Side-chain substitutions in a nanobody against a bacterial nuclease-like protein

The target is the bacterial Phage-Barnase-EndoU-ColicinE5/D-RelE like nuclease 3 domain-containing protein.

Target sequence, possibly a single domain: MLVAKSVNGILIRITEERLNHVYTGHPEMKGCENLIVETIETSDLVLEGDYGALFAVKKYEKTPVSENKYLVVVYKESSNDGFLITSYFTRRYAKWRKVLWQR

Starting nanobody, numbered sequentially rather than by an antibody scheme: QVQLVESGGGVVQPGRSLRLSCAASGFTDIDYVDGWYRQAPGKQRELVAYIFSDGSYTRYADSVKGRFTISRDNSKNTMYLQMNSLKPEDTAVYYCARGGFSPDYKRYWGQGTQVTVSS

Predicted complex (target, then binder):
């Protein structure tokens, strides 16, 4: 199990079950576990997601999918801890969403 | 073409139960959240409950916690809302919705089904 410290100082659990879910839905994420941790810990920005989720966004110069420059990590915080929901590379992120934190 | 179709609404007496269904078709994403919303006349649409696509996480509005249960059957692409101990304040049009975590960030809505709780 990996753990990442969010921009709010909350420890986010990254379990093998959640990673397998990510890989099933987003095969390009296989082998990118360290980028998931890095994006949570050193986000470029964090957006408000649906259903109380948080979107950590980080731009990468080089990714497994040549046009997809952003890694998005979707995670949830509760009072004392949090957990990974999903993650994917994308060309664009939803810029219309509320910015909760920005570097 | 994507589609969400609600069913199971009706008129019932207080204290009785209803089960709503939401059948999904035409969707290809696997990372989504299904939810039930309701809107009473003259009020804003409010979230009632939601469930992750794999069933791993559910949440409820405080007003329905303990009375309503959301579930899904992925073999039928169908989400359910079991509504027990219905009250007159549960009277609303109930909508299913799909959205959440996909890269396109779209939310899709059903047409709604009426639930009326009255003596």
């Amino acid at each position: 199990m990996l753990v990442a410290k969010s921009v709010n100082g909350i420890l986010i659990r990254i379990t093998e079950e959640r990673l397998n879910h990510v890989y099933t839905g987003h095969p390009e994420m296989k082998g990118c576990e360290n980028l998931i941790v890095e994006t949570i810990e050193t986000s470029d920005l964090v957006l408000e997601g649906d259903y109380g989720a948080l979107f950590a966004v980080k731009k990468y110069e080089k990714t497994p999918v040549s046009e997809n420059k952003y890694l998005v990590v979707v995670y949830k915080e509760s009072s004392n801890d949090g957990f990974l929901i999903t993650s994917y590379f994308t060309r664009r992120y939803a810029k219309w969403r509320k910015v909760l934190w920005q570097r | 073409q994507v589609q969400l179709v609600e069913s199971g609404g009706g008129v019932v007496q207080p204290g009785r139960s209803l089960r709503l269904s939401c059948a999904a078709s035409g969707f290809t994403d696997i990372d989504y959240v299904d939810g039930w919303y309701r809107q009473a006349p003259g009020k804003q649409r409010e979230l009632v409950a939601y469930i992750f696509s794999d069933g791993s996480y559910t949440r409820y509005a405080d007003s329905v916690k303990g009375r309503f249960t959301i579930s899904r059957d992925n073999s039928k692409n169908t989400m359910y809302l079991q509504m027990n101990s219905l009250k007159p304040e549960d009277t609303a049009v109930y909508y299913c919705a799909r959205g959440g975590f996909s890269p396109d960030y779209k939310r899709y809505w059903g047409q709604g089904t009426q639930v009326t709780v009255s003596s």

All structures here, and every gain, loss or lack of change in binding, are computed rather than measured.

Candidate 1 makes the substitution Pro103→Ser in the starting nanobody, the first baseline. This CDR3 proline rests against target Tyr88. In a word, the predicted effect is neutral. Serine only grazes target Tyr88 and Arg92, and binder Phe101 loses contact with target Phe55. Serine seems to offer no net advantage, and proline stays.

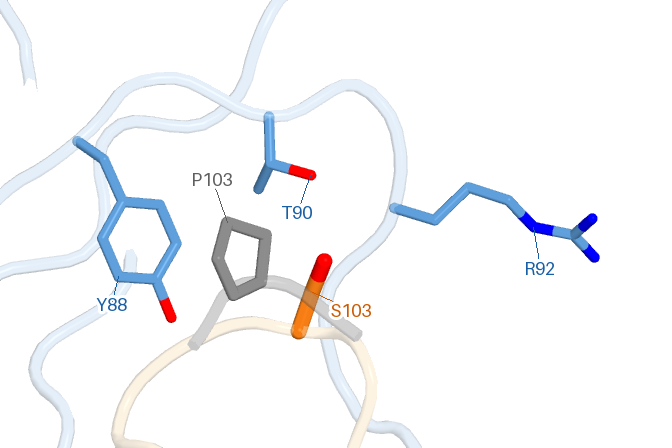
Pro103→Ser, with the old side chain in gray, the new in orange, and target Tyr88, Thr90 and Arg92 in blue. Dashes in these pictures mark polar contacts in a single prediction; the text follows the consensus of the predictions, so the two can differ.

Candidate 2, Pro103→Ala, replaces the same proline beside target Tyr88. With alanine in place, predicted binding rises. Its backbone hydrogen-bonds to that tyrosine, and it touches target Thr90. Since serine also removes the proline ring, the small nonpolar side chain probably matters too. Ala103 joins the baseline.

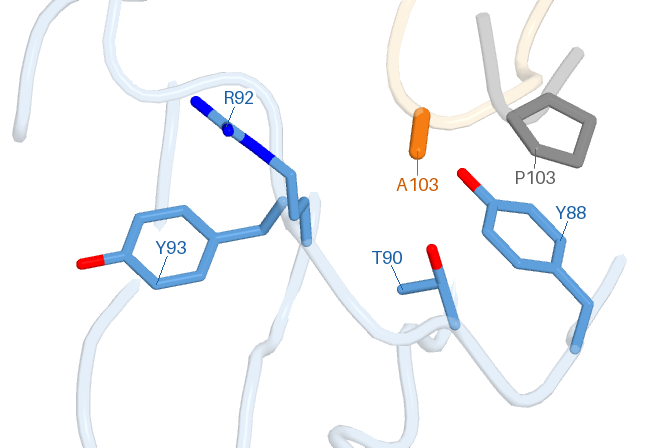
Pro103→Ala beside target Tyr88, Thr90, Arg92 and Tyr93.

Candidate 3, Val33→Ile, enlarges a CDR1 residue that leans on target Tyr51. Owing to this substitution, the modeled complex weakens. Isoleucine keeps the contact, but binder Tyr37 loses its hydrogen bond to the same tyrosine, and CDR3 contacts shift. The extra carbon may disturb its neighbors in this setting.

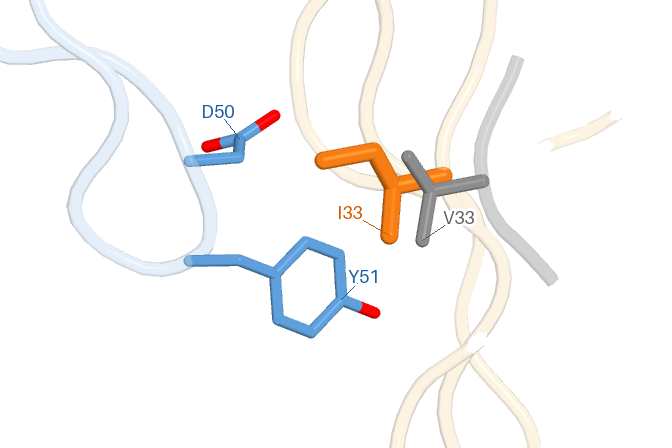
Val33→Ile beside target Asp50 and Tyr51.

Candidate 4, Tyr50→Gln, removes a CDR2 ring that also lies against target Tyr51. The modeling suggests that it greatly loosens binding relative to the baseline. No reliable arrangement of the complex emerges, so new contacts cannot be assigned. A flexible amide is plausibly a poor replacement for a broad aromatic surface.

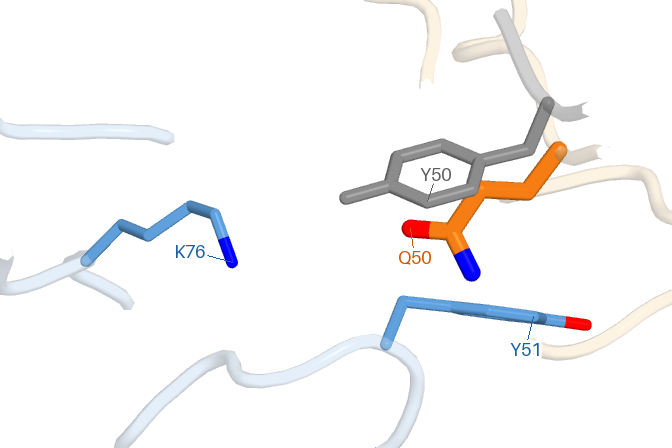
Tyr50→Gln with target Tyr51 and Lys76.

Candidate 5, Arg107→Leu, replaces a CDR3 residue that forms a salt bridge with target Asp50. This nanobody is predicted to bind less well. Leucine lies against target Asp50 and Tyr51, and the latter trades its hydrogen bond with binder Tyr37 for bonds to the backbone of binder Gly35 and Ala97. Here the gains apparently do not repay the lost charge pair and other contacts.

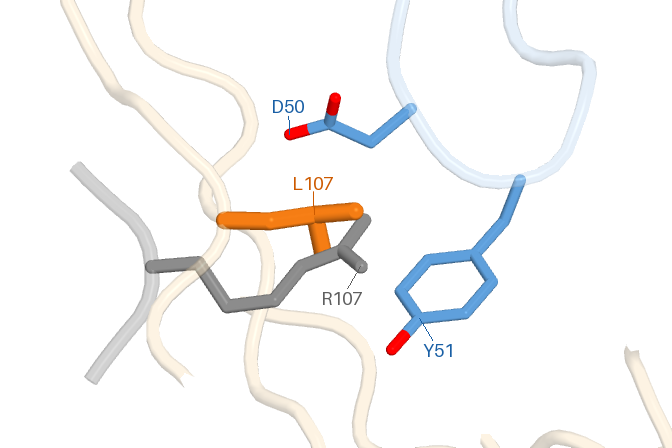
Arg107→Leu beside target Asp50 and Tyr51.

Candidate 6 is Phe101→Ile/Ser102→Trp, in CDR3. Phenylalanine nestles among target Ala53, Phe55, Val74 and Ile85 and makes a backbone hydrogen bond to target Tyr88, which the serine just brushes. The pair makes for a much worse predicted binder, with no dependable placement on the target. Isoleucine may underfill the hydrophobic patch, or tryptophan may crowd its edge.

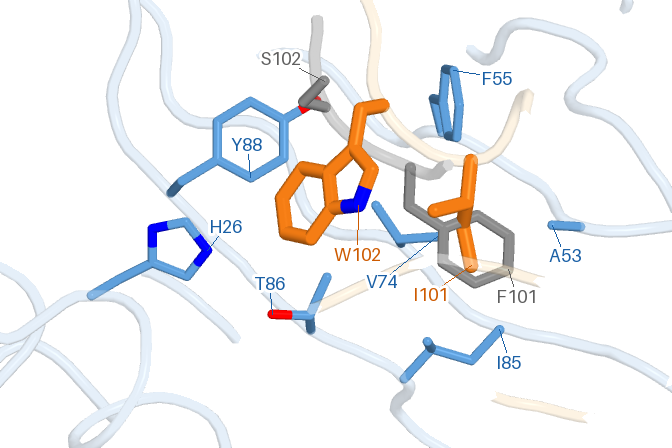
Phe101→Ile/Ser102→Trp with target Ala53, Phe55, Val74, Ile85 and Tyr88.

Candidate 7, Asp31→His, alters a CDR1 residue that hydrogen-bonds to target His21, His26 and Thr86. In brief, the prediction is far worse. The complex has no trustworthy geometry, likely because a bulkier ring cannot reproduce the bonds of a compact carboxylate.

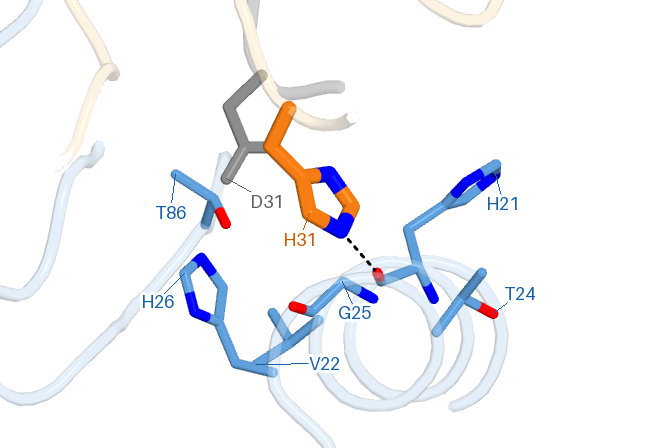
Asp31→His with target His21, His26 and Thr86.

Candidate 8, Ile30→Lys/Arg107→Leu, changes a CDR1 residue touching target Gly25 and the arginine paired with target Asp50. With both in place, predicted binding falls. Lysine finds no lasting partner, while leucine again meets target Asp50 and Tyr51. Lysine thus appears unable to rescue the leucine substitution.

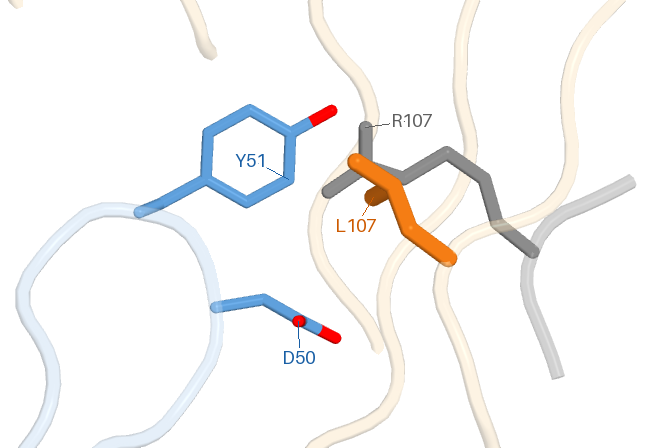
Arg107→Leu, one of the pair, near target Asp50 and Tyr51.

Candidate 9 is Ile30→Ser/Phe52→Tyr. The isoleucine touches target Gly25, and the CDR2 phenylalanine covers target Phe83 and Ile85. These substitutions weaken the modeled complex. Serine makes no stable contact, and tyrosine retains only target Ile85. Lost nonpolar contact at either site could be responsible.

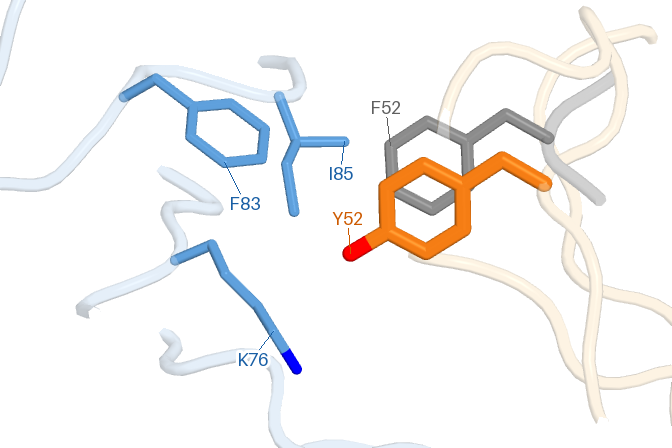
Phe52→Tyr beside target Lys76, Phe83 and Ile85.

Candidate 10 is Tyr57→Gln/Phe101→Tyr. The CDR2 tyrosine lies along target Lys76 and Phe83, while the phenylalanine occupies the hydrophobic patch around target Val74. The modeling points to much looser binding than the baseline and leaves the nanobody's position uncertain. Removing one ring may cost packing, and adding a hydroxyl to the other may bury a polar group, but the effects cannot be separated.

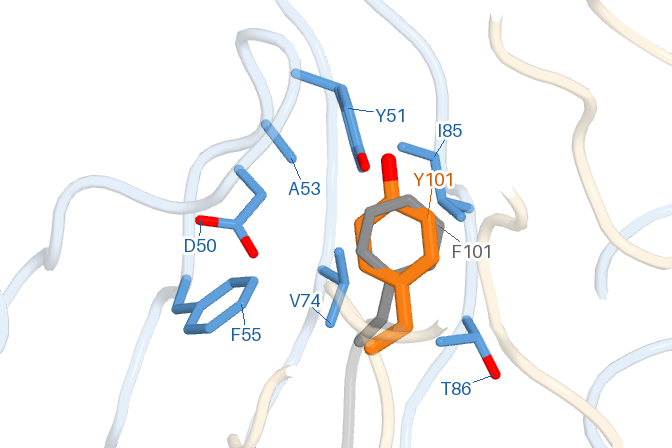
Phe101→Tyr with target Ala53, Phe55, Val74 and Ile85.

Candidate 11, Tyr50→Met, exchanges the ring against target Tyr51 for a flexible nonpolar chain. The resulting nanobody is expected to bind far worse, and it cannot be placed reliably. Since glutamine fares similarly, the position probably needs tyrosine's shape or hydroxyl, beyond simple hydrophobicity.

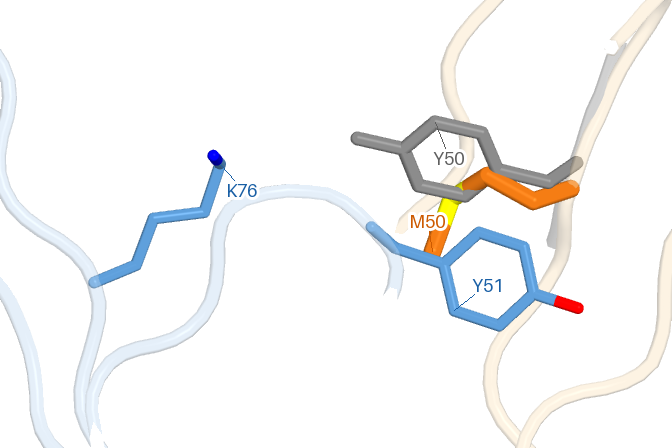
Tyr50→Met with target Tyr51 and Lys76.

Candidate 12 makes Ile30→Ser alone, at the contact with target Gly25. Against the target, this makes for a worse predicted binder. Serine again holds no steady contact, suggesting that it offers too little surface. This substitution could therefore account for the decline in candidate 9, leaving the effect of Phe52→Tyr unresolved.

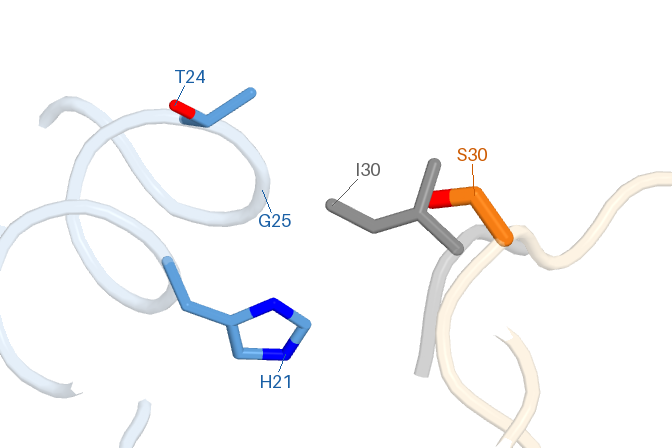
Ile30→Ser near target His21, Thr24 and Gly25.

Candidate 13, Ile30→Tyr, puts an aromatic residue at that same contact with target Gly25. In a word, the prediction is better. Tyrosine spreads across target His21, Thr24 and Gly25 and hydrogen-bonds to the histidine's backbone and side chain. Binder Asp54 now engages this histidine as well. A broad ring with a polar tip seems well suited to this partly polar helix surface. Tyr30 joins Ala103 in the baseline.

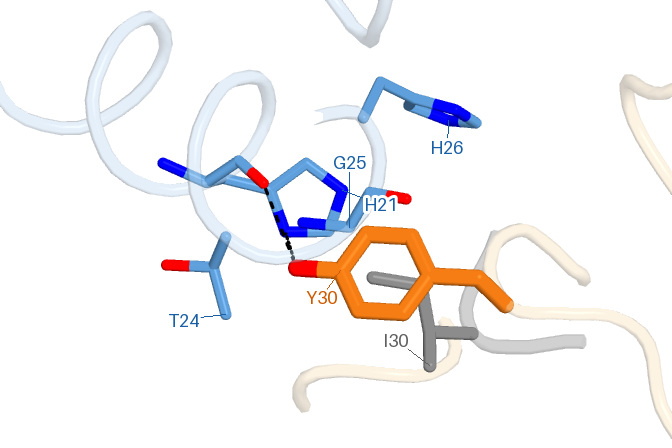
Ile30→Tyr beside target His21, Thr24, Gly25 and His26.

Candidate 14, Asp31→Thr, replaces the aspartate bonded to target His21, His26 and Thr86. With threonine in place, predicted binding falls sharply, and no credible complex forms in the model. Threonine is small and polar, so bulk alone cannot explain both this result and the histidine one. The carboxylate itself is probably needed.

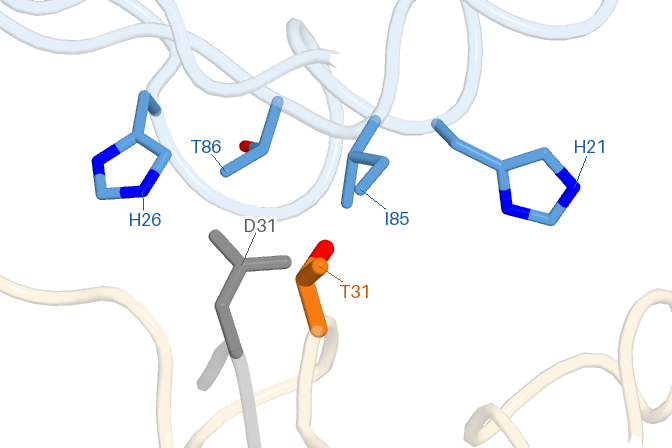
Asp31→Thr with target His21, His26 and Thr86.

Candidate 15 is Phe101→Arg/Tyr105→Trp. In this baseline the phenylalanine contacts target Ala53, Val74 and Ile85, while the CDR3 tyrosine hydrogen-bonds to target Asp50 and rests on target Trp96 and Arg97. Owing to the pair, the complex is predicted to weaken greatly, and its geometry is unresolved. A charge in the hydrophobic patch is a likely cause, though tryptophan may contribute.

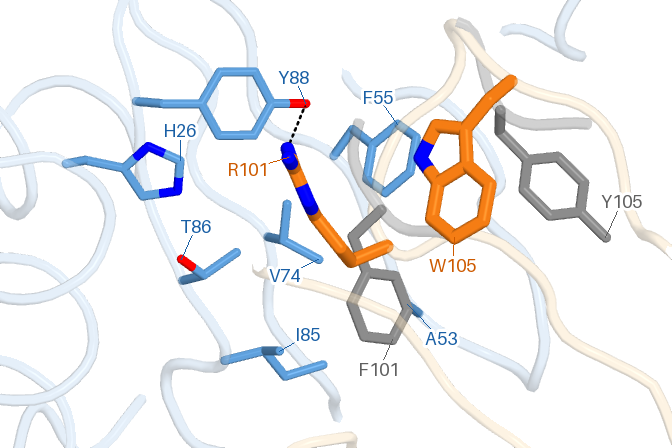
Phe101→Arg/Tyr105→Trp with target Ala53, Phe55, Val74, Ile85 and Tyr88.

Candidate 16, Val33→Ile/Arg107→Leu, changes the valine against target Tyr51 and the arginine paired with target Asp50. The modeled complex suggests tighter binding than the baseline. Both new side chains meet target Tyr51, and leucine also touches target Asp50. The backbone of binder Gly35 bonds to target Tyr51, binder Tyr50 bonds to target Lys76, and binder Phe52 contacts target Phe83. Hydrogen bonds from binder Tyr37 to target Tyr51 and from binder Ala103 to target Tyr88 are lost.

Each substitution was unfavorable alone, so the two may fit around target Tyr51 cooperatively. However, the single substitutions were made before binder Tyr30 was present, and that background may also matter. Ile33 and Leu107 enter the baseline together.

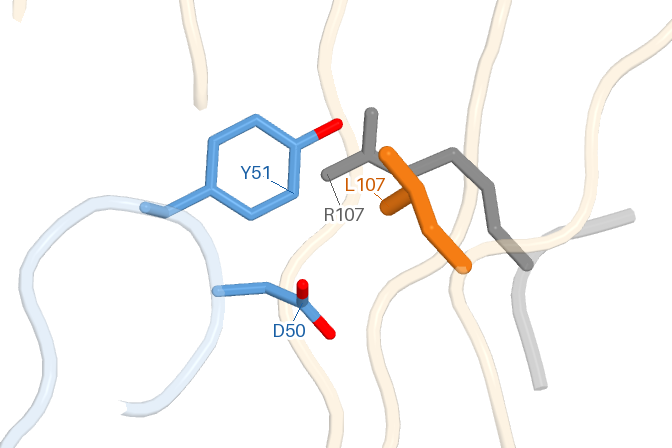
Arg107→Leu in candidate 16, beside target Asp50 and Tyr51.

Candidate 17 is Tyr30→Lys/Leu107→Asn. The tyrosine spans target His21, Thr24 and Gly25, and the leucine covers target Asp50 and Tyr51. These substitutions are predicted to make the nanobody bind far worse. Lysine has no consistent partner, asparagine scarcely reaches target Asp50, and CDR3 loses contacts with target Tyr88 and Trp96. Giving up packing at two sites probably explains the size of the drop.

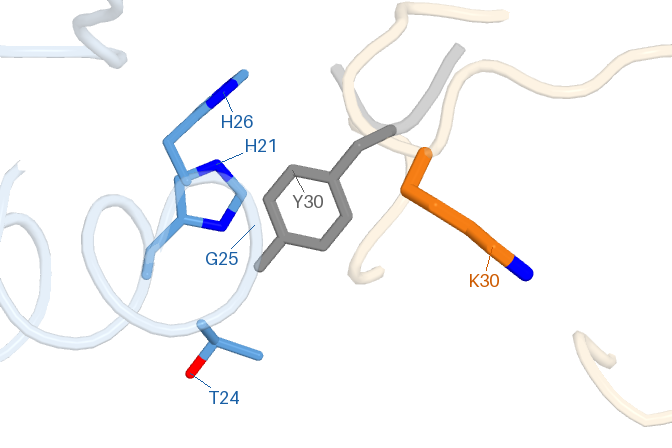
Tyr30→Lys near target His21, Thr24 and Gly25.

Candidate 18, Ala97→Tyr/Tyr105→Leu, changes CDR3 residues that make backbone hydrogen bonds with target Tyr51 and Arg97, respectively. The pair makes for a much poorer predicted binder. The nanobody sits differently, with its Tyr97 on target Gly25 and its Leu105 on target Ile85. Perhaps the original arrangement has no room for a ring in place of alanine, although neither substitution is tested alone.

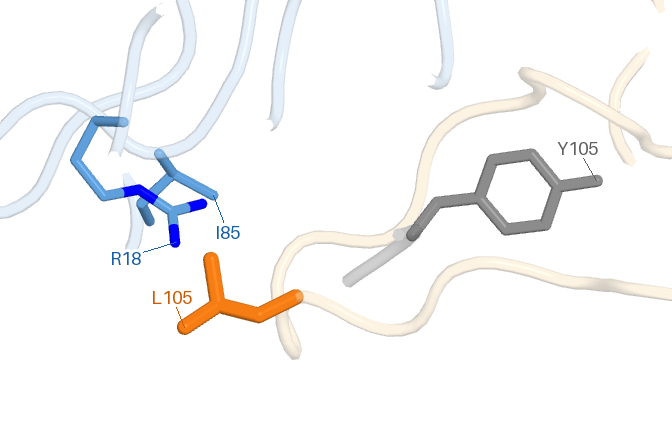
Tyr105→Leu near target Arg18 and Ile85, with the old binder superimposed on the new pose.

Candidate 19, Tyr50→Phe/Phe101→Tyr, removes one hydroxyl and adds another. Binder Tyr50 touches target Tyr51 and hydrogen-bonds to target Lys76, while binder Phe101 contacts target Phe55, Val74, Thr86 and Tyr88. In short, the prediction is far worse. Both rings keep much of their packing, but the bond to target Lys76 disappears. These modest changes do not fully explain the drop, though burying a hydroxyl at position 101 would also fit candidate 10.

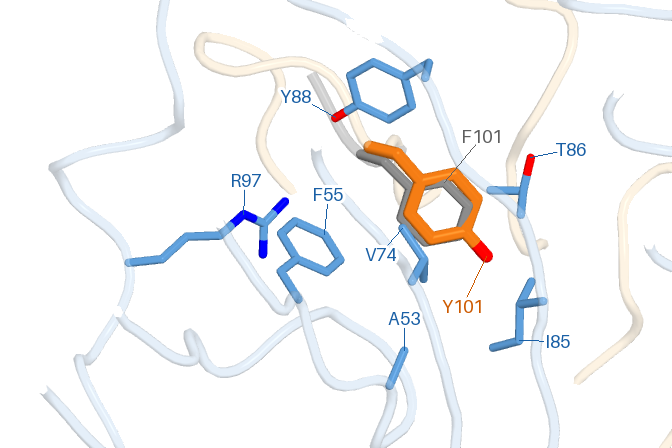
Phe101→Tyr among target Phe55, Val74, Ile85, Thr86 and Tyr88.

The best design overall is candidate 16, which carries Ile30→Tyr/Val33→Ile/Pro103→Ala/Arg107→Leu. It is predicted to bind far better than the starting nanobody, and its interface is modeled with confidence.

Final sequence: QVQLVESGGGVVQPGRSLRLSCAASGFTDYDYIDGWYRQAPGKQRELVAYIFSDGSYTRYADSVKGRFTISRDNSKNTMYLQMNSLKPEDTAVYYCARGGFSADYKLYWGQGTQVTVSS

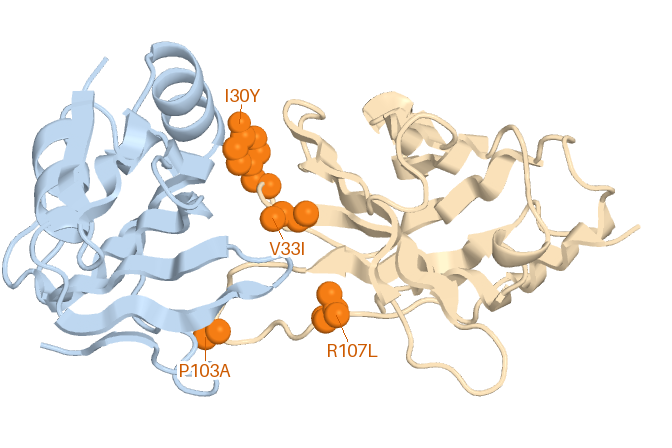
The whole final complex, with the target in pale blue, the binder in pale orange and the side chains that differ from the start as orange spheres.

For this target, the predictions favor aromatic and nonpolar packing around a precise polar anchor. That anchor is binder Asp31, whose carboxylate meets target His21, His26 and Thr86. Beside it, position 30 favors tyrosine, which both covers the target helix and hydrogen-bonds to it. Binder Phe101 fills the hydrophobic patch around target Phe55 and Val74, and every candidate replacing it fares far worse, though always with a second substitution present. Nearby, position 103 favors alanine over proline or serine.

Around target Tyr51, the predictions favor binder Tyr50 together with the aliphatic pair Ile33 and Leu107, best introduced together. Binder Phe52 and Tyr57 add aromatic cover over target Lys76 and Phe83, although their individual importance is untested. The predictions argue against serine or lysine at binder position 30, losing the carboxylate at 31, and flexible chains at 50. More tentatively, they argue against bulk at 97 and against charge, a hydroxyl or loss of the ring at 101.